# Fitting a minibinder to a STAS/SEC14 domain protein

The surface covered by this binder is a mostly helical patch on a STAS/SEC14 domain-containing protein from Paludibacter propionicigenes. Two stretches of the target chain form it, mixing leucines and an isoleucine with charged and polar side chains.

Target sequence: MEYSYSVNDISQTIIVVIVGEVTAANFEKLDIEICLLALNLHYKIIFDFSQTTITISMGEAYFWFANHLDKINLLFRRIPTAHIANDKNENFFHFVETTWNNHGIITKMFKDLEAASNWVERF

The starting design is a helical minibinder of 88 residues: MSKYSDDEIYEEILEVAIKLSKLKNSPKLKEHKNEGFLKEYYDKSLAEVFFALFDNVDKAKKNGDDLDAVYEKLSEFKKELEEIEAEQ

Here is the predicted structure of the unmutated complex.
Amino acid sequence: MEYSYSVNDISQTIIVVIVGEVTAANFEKLDIEICLLALNLHYKIIFDFSQTTITISMGEAYFWFANHLDKINLLFRRIPTAHIANDKNENFFHFVETTWNNHGIITKMFKDLEAASNWVERF
Amino acid sequence: MSKYSDDEIYEEILEVAIKLSKLKNSPKLKEHKNEGFLKEYYDKSLAEVFFALFDNVDKAKKNGDDLDAVYEKLSEFKKELEEIEAEQ
């Protein structure tokens, strides 16, 4: 997994482009590092996963959330977060959206940057 | 009895992690890497630090330890980072 980010000061948004294989470990590391930057800036986040392969099984995803959700909630509870998915990984990001929403996190999945950008700007 | 709620302890963890993220590439942080609380955490990723701080609270809760003492250590670490930040 490789990622880069840009900061848009007009929209107060961090846009993260992720490429390659996403595992549970590198998904966790990415979430924490970008969220800490967003909290420091008071910005929203767009994660663009449209160029990724998700190798996290649903069993792994459930186990990870069961063990880390309190920490994820602490990080993301005040940060609107969009995930841009592709056709192959959308089921994973739908699971993330549902699970995070059920724990009070403001997040939504999209298929393109324009829709994601319009949504985060509402916050 | 307790001076600090669980939420206050968790917010202090977050404040330490945010400050460390802000300073992570600072030459001044590197100068202090073997001092105080940093000697335990400087070589860890931000994710590792965040989870380690959270794990310390979880262990203290399970053991029935003094959570006020845990908060005070977090506050000391935050002050250490604030002092380094002020040197920049």
């Amino acid at each position: 997994m490789e990622y880069s980010y840009s900061v848009n000061d007009i929209s107060q948004t961090i846009i993260v482009v992720i490429v390659g294989e996403v595992t549970a470990a590198n998904f966790e590391k990415l979430d924490i590092e970008i969220c800490l930057l967003a909290l420091n800036l008071h910005y929203k986040i767009i994660f663009d996963f449209s160029q990724t392969t998700i190798t996290i099984s649903m069993g792994e995803a459930y186990f990870w959330f069961a063990n880390h959700l309190d920490k994820i909630n602490l990080l993301f509870r005040r940060i609107p977060t969009a995930h841009i998915a592709n056709d192959k990984n959308e089921n994973f990001f739908h699971f993330v959206e549902t699970t995070w929403n059920n724990h009070g996190i403001i997040t939504k999945m999209f298929k393109d940057l324009e829709a994601a950008s319009n949504w985060v700007e509402r916050f | 009895m307790s001076k600090y709620s669980d939420d206050e302890i968790y917010e202090e963890i977050l404040e330490v992690a945010i400050k460390l993220s802000k300073l992570k590439n600072s030459p001044k942080l590197k100068e202090h890497k073997n001092e105080g609380f940093l000697k335990e955490y400087y070589d860890k990723s931000l994710a590792e630090v965040f989870f380690a701080l959270f794990d310390n609270v979880d262990k203290a809760k399970k053991n029935g330890d003094d959570l006020d003492a845990v908060y005070e250590k977090l506050s000391e670490f935050k002050k250490e980072l604030e002092e380094i930040e002020a040197e920049q």

Each trial makes one substitution in the parent, meaning the best design so far. All structures and binding effects here come from computation, not measurement.

## 1. Ala47 to Ser

Ala47, in the binder's fourth helix, rests against the target's Lys29 and Ile32. The prediction is that serine here leaves binding about the same. Ser47 touches both residues too, suggesting room for a small hydroxyl, although binder Leu46 loses its contact with target Glu33. The parent stays.

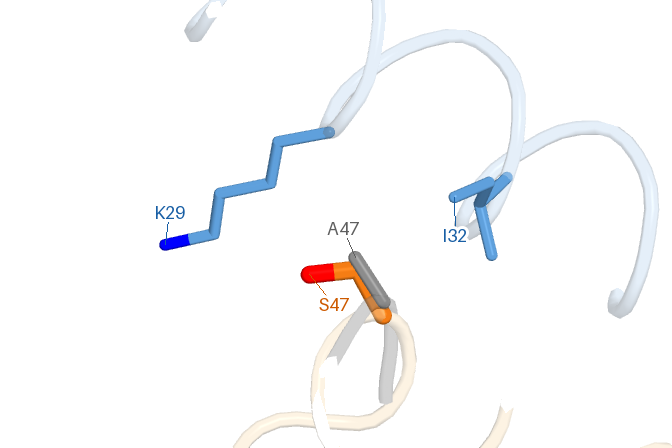
Ala47 to Ser beside target Lys29 and Ile32, with the old side chain gray, the new one orange and target residues blue. The close-ups each come from a single predicted structure, whose polar contacts are dashed; the description keeps to bonds found in a majority of the models.

## 2. Phe54 to Leu

Further along that helix, Phe54 lies against the target's Lys71 and Leu74. With leucine in its place, predicted affinity falls. The variant cannot be placed reliably on the target, so there are no new contacts to explain the loss. Phe54 is kept.

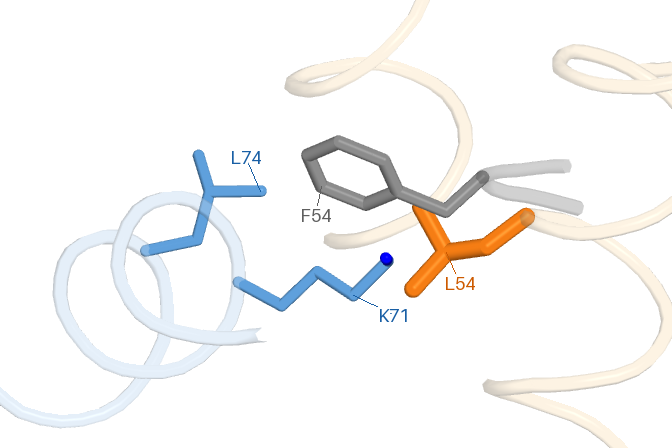
Phe54 to Leu, with target Lys71 and Leu74.

## 3. Ser45 to Asp

Ser45 sits in a binder loop and only grazes the target's Glu33. Compared with the parent, the aspartate variant is predicted to bind far more tightly.

Asp45 forms a salt bridge with target Lys29. That attraction probably outweighs both the nearby negative charge of Glu33 and the loss of binder Leu46's packing against it. This variant becomes the parent.

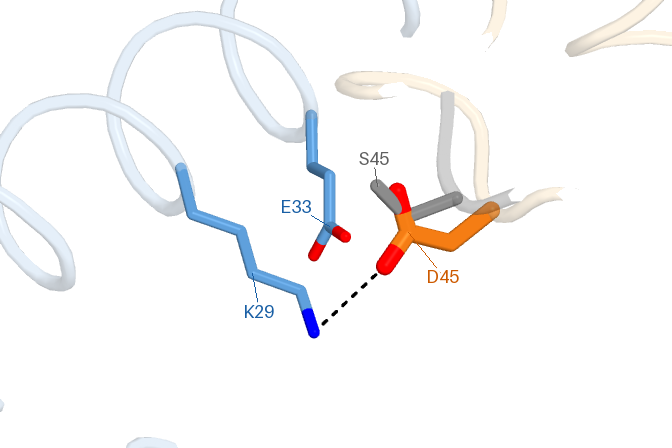
Ser45 to Asp, with target Lys29 and Glu33.

## 4. Phe51 to Leu

Phe51, in the binder's fourth helix, contacts the target's Glu28, Ile32, His68 and Lys71. Substituting leucine is expected to strengthen binding.

Leu51 gives up His68 but keeps the others, while binder Phe54 gains a contact with target Asp70. The helix may settle more comfortably, though the contacts alone do not establish why. Leu51 is carried forward with Asp45.

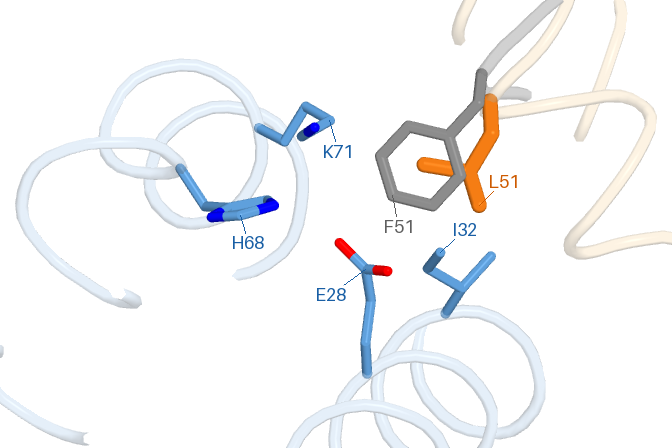
Phe51 to Leu among target Glu28, Ile32, His68 and Lys71.

## 5. Ala47 to Ser

In the updated parent, Ala47 still meets the target's Lys29 and Ile32. Serine goes in again, and computed affinity holds roughly steady. Ser47 keeps those partners and also reaches target Glu33, a contact that apparently adds little. Alanine remains.

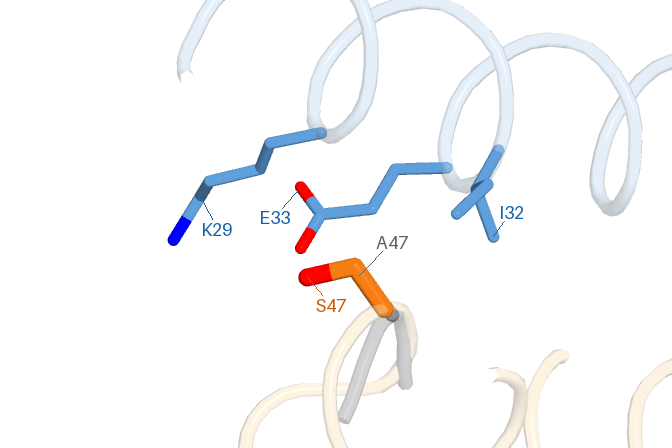
Ala47 to Ser, with target Lys29, Ile32 and Glu33.

## 6. Phe54 to Val

The binder's Phe54 now spans the target's Asp70, Lys71 and Leu74. So how does valine compare? The variant is modelled as a weaker binder than the parent.

Val54 reaches only Lys71, and binder Phe50 loses its own contact with that lysine. A short, branched side chain seems unable to cover the same surface as the ring. The parent is unchanged.

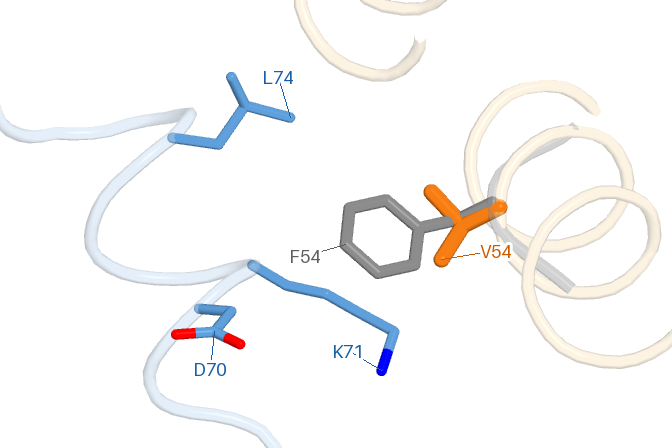
Phe54 to Val, with target Asp70, Lys71 and Leu74.

## 7. Phe54 to Arg

Arginine next replaces the same binder ring, which lies over target Asp70, Lys71 and Leu74. This substitution is predicted to weaken binding greatly.

No reliable bound structure emerges, so any reason is tentative. Arginine could in principle pair with Asp70, but it removes a hydrophobic face and may bring positive charge near Lys71. Phe54 stays.

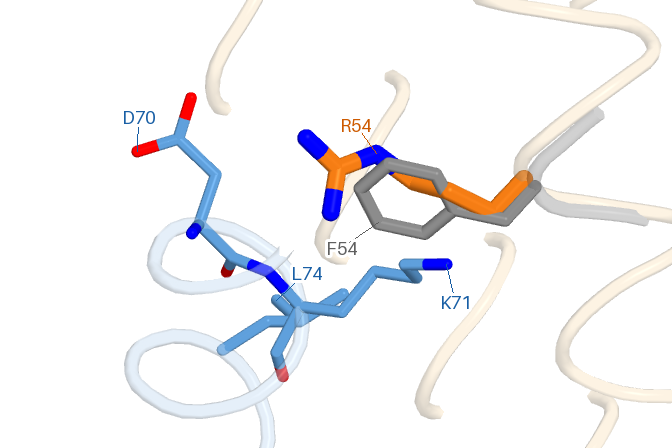
Phe54 to Arg, with target Asp70, Lys71 and Leu74.

## 8. Phe50 to Met

Phe50, in the binder's fourth helix, bridges both stretches of the target by touching Ile32, Lys71, Leu74 and Leu75. When it becomes methionine, predicted affinity drops sharply.

Met50 keeps Ile32 and Leu75 and gains target Leu36, but lets go of Lys71 and Leu74. Binder Phe54 loses target Asp70, and target Asn40 trades packing with binder Ile18 for a hydrogen bond with binder Ser21. The broad ring probably seats the interface in a way a flexible chain cannot, and it is retained.

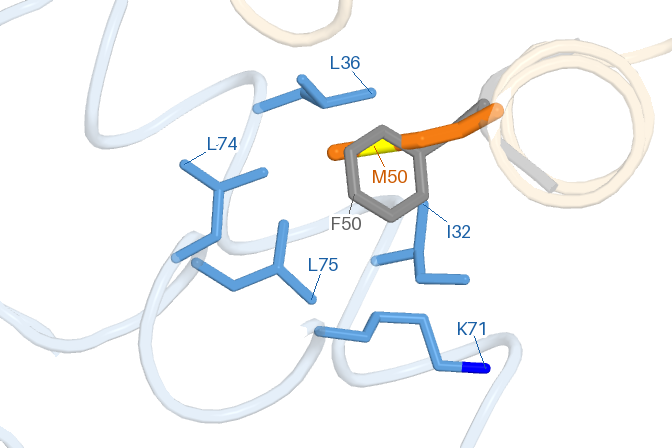
Phe50 to Met among target Ile32, Leu36, Lys71, Leu74 and Leu75.

## 9. Ile18 to Phe

On the binder's first helix, Ile18 leans on the target's Leu39 and Asn40. Set against the parent, the phenylalanine variant is expected to bind far more weakly.

Phe18 keeps both partners and adds target Leu36, as do binder Leu46 and Phe50. However, binder Ala17, Lys22 and Ala47 lose target Leu36, Asn40 and Lys29, respectively. The rigid ring may shift the whole binder. It is not adopted.

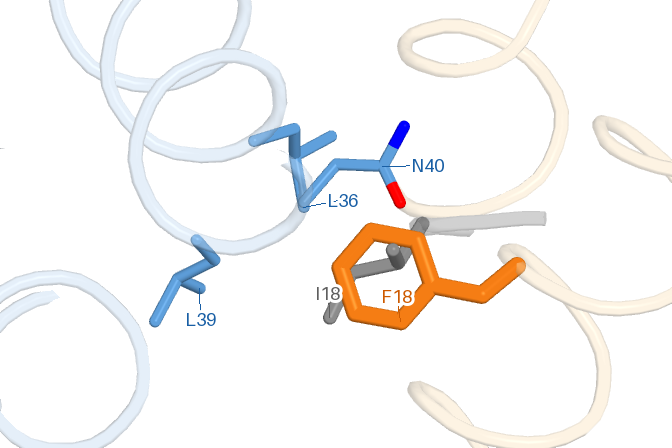
Ile18 to Phe, with target Leu36, Leu39 and Asn40.

## 10. Leu46 to Tyr

Leu46, in the binder's fourth helix, only brushes the target's Ile32 and Leu36. The expectation is that tyrosine here weakens binding.

Tyr46 presses against target Glu33 and Leu36, while binder Lys22 and Ala47 part from target Asn40 and Lys29. Accommodating the ring seems to cost more than its packing returns, so leucine stays.

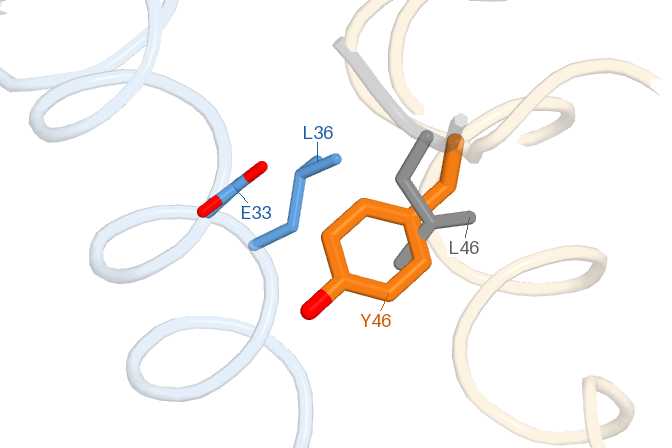
Leu46 to Tyr, with target Glu33 and Leu36.

## 11. Leu14 to Ile

Leu14, in the binder's first helix, touches the target's Leu39 and Leu74. On switching to isoleucine, computed affinity declines.

Ile14 has the same partners, and binder Leu46 gains packing with target Leu36, so the contacts do not explain the result. Branching nearer the backbone may suit this helical position less well. The parent keeps Leu14.

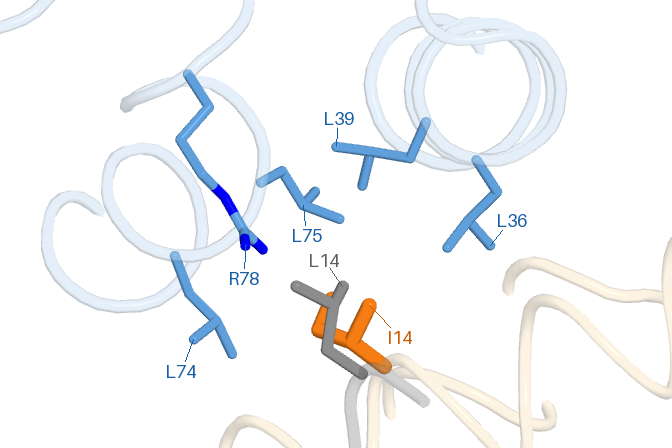
Leu14 to Ile among target Leu36, Leu39, Leu74, Leu75 and Arg78.

## 12. Asp45 to Lys

The binder's Asp45 pairs with target Lys29 and lies near target Glu33. Relative to the parent, the lysine variant is predicted to bind much more weakly.

Lys45 finds no stable partner, not even Glu33. Binder Ala47 loses target Lys29 and Ile32, and binder Tyr10 loses target Leu74. Reversing the charge probably turns attraction to Lys29 into repulsion. Asp45 is kept.

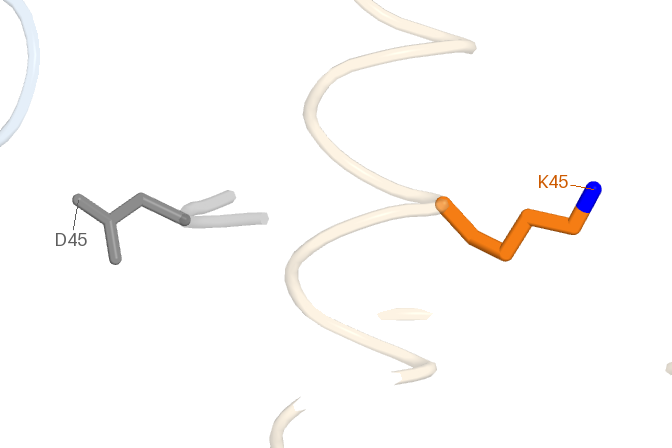
Asp45 to Lys, with the old binder overlaid on the new pose and no target residue near enough to draw.

## 13. Ile18 to Met

Methionine now replaces the binder's Ile18, which contacts target Leu39 and Asn40. The prediction is that this substitution strengthens binding.

Met18 keeps both contacts and adds a backbone hydrogen bond to Asn40, although binder Lys22 loses touch with that residue. A flexible, unbranched side chain may let the hydrogen bond form while preserving the packing. Met18 joins the parent.

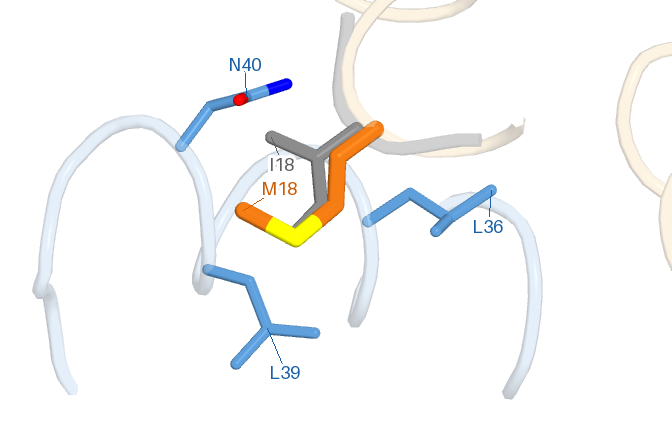
Ile18 to Met, with target Leu36, Leu39 and Asn40.

## 14. Ala17 to Thr

Next door on the binder's first helix, Ala17 sits against the target's Leu36. With threonine there, modelled affinity stays about level. Thr17 touches the same leucine, so its extra bulk appears tolerated but finds no new partner. Alanine stays.

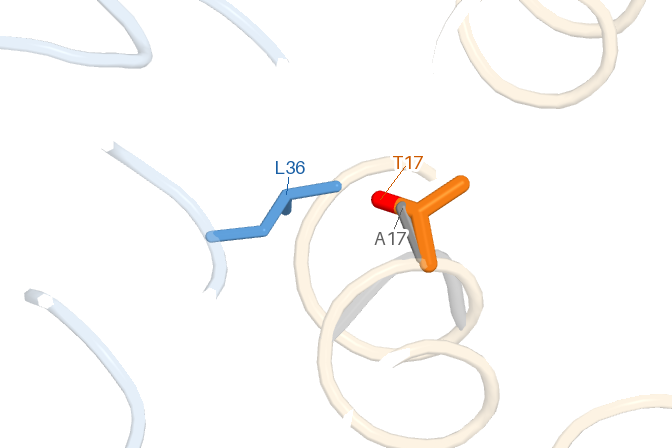
Ala17 to Thr beside target Leu36.

## 15. Leu51 to Tyr

The binder's Leu51 contacts target Glu28, Ile32 and Lys71. Side by side, the tyrosine variant and the parent are predicted to bind about equally.

Tyr51 keeps those contacts, reaches target His68 and hydrogen bonds to Glu28. Binder Ser21 and Leu46 gain target Leu36, and binder Asp45 is no longer close to target Glu33. Why these apparent gains bring no benefit is unclear, though stripping water from polar groups may offset them. Leu51 remains.

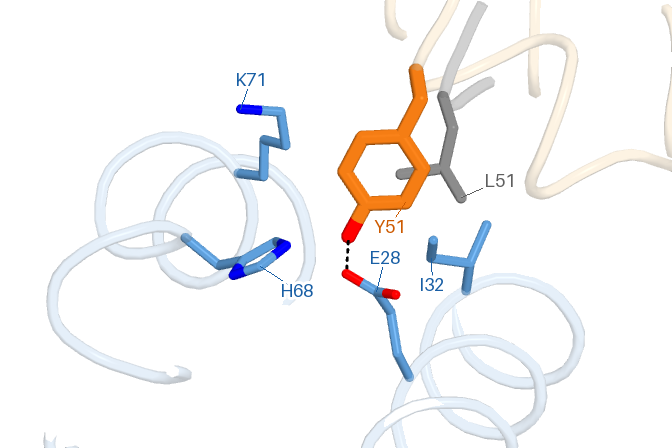
Leu51 to Tyr among target Glu28, Ile32, His68 and Lys71.

## 16. Leu51 to Val

Valine shortens the same binder side chain, which rests on target Glu28, Ile32 and Lys71. This is expected to leave binding essentially unchanged. Val51 only skims those residues, suggesting that close packing here is not essential. The parent stands.

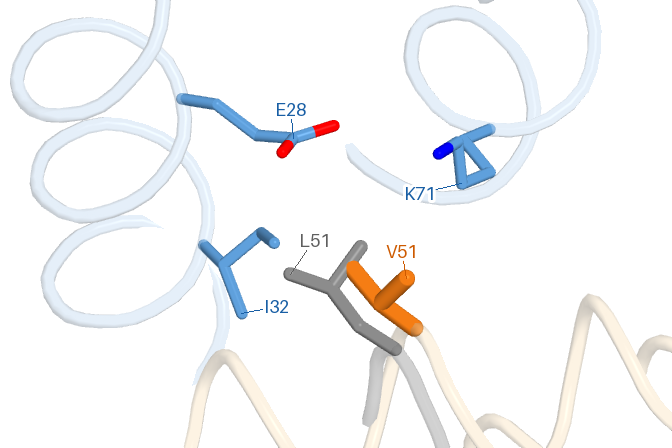
Leu51 to Val, with target Glu28, Ile32 and Lys71.

## What this target wants from a binder

The best design carries Ser45 to Asp, Phe51 to Leu and Ile18 to Met. Its interface is modelled with confidence, and it is predicted to bind far more tightly than the starting design.

Final sequence: MSKYSDDEIYEEILEVAMKLSKLKNSPKLKEHKNEGFLKEYYDKDLAEVFLALFDNVDKAKKNGDDLDAVYEKLSEFKKELEEIEAEQ

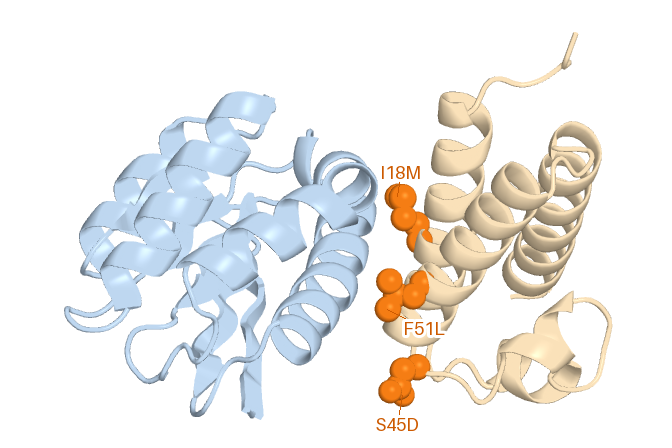
The final complex, with the target pale blue, the binder pale orange and the substituted Met18, Asp45 and Leu51 side chains as orange spheres.

The predictions favor a hydrophobic center built on binder Phe50 and Phe54, which together cover target Ile32, Asp70, Lys71, Leu74 and Leu75. On the binder's first helix, they favor leucine at 14 and flexible methionine at 18, the latter meeting target Leu39 and Asn40.

They also favor a negative charge at binder position 45, opposite target Lys29. Binder Glu11 pairs with target Arg77 and Arg78, and binder Tyr10 touches target Leu74, but neither position is varied, so their importance is untested.

Other binder positions are more forgiving. Position 17 accepts alanine or threonine, and 47 accepts alanine or serine. At 51, leucine is preferred to phenylalanine, while tyrosine and valine do about as well as leucine.

The predictions argue against leucine, valine or arginine at 54, methionine at 50, isoleucine at 14, lysine at 45, and bulky rings at 18 or 46. Those rings add contacts locally while others vanish elsewhere, so a substitution is best judged across the whole interface.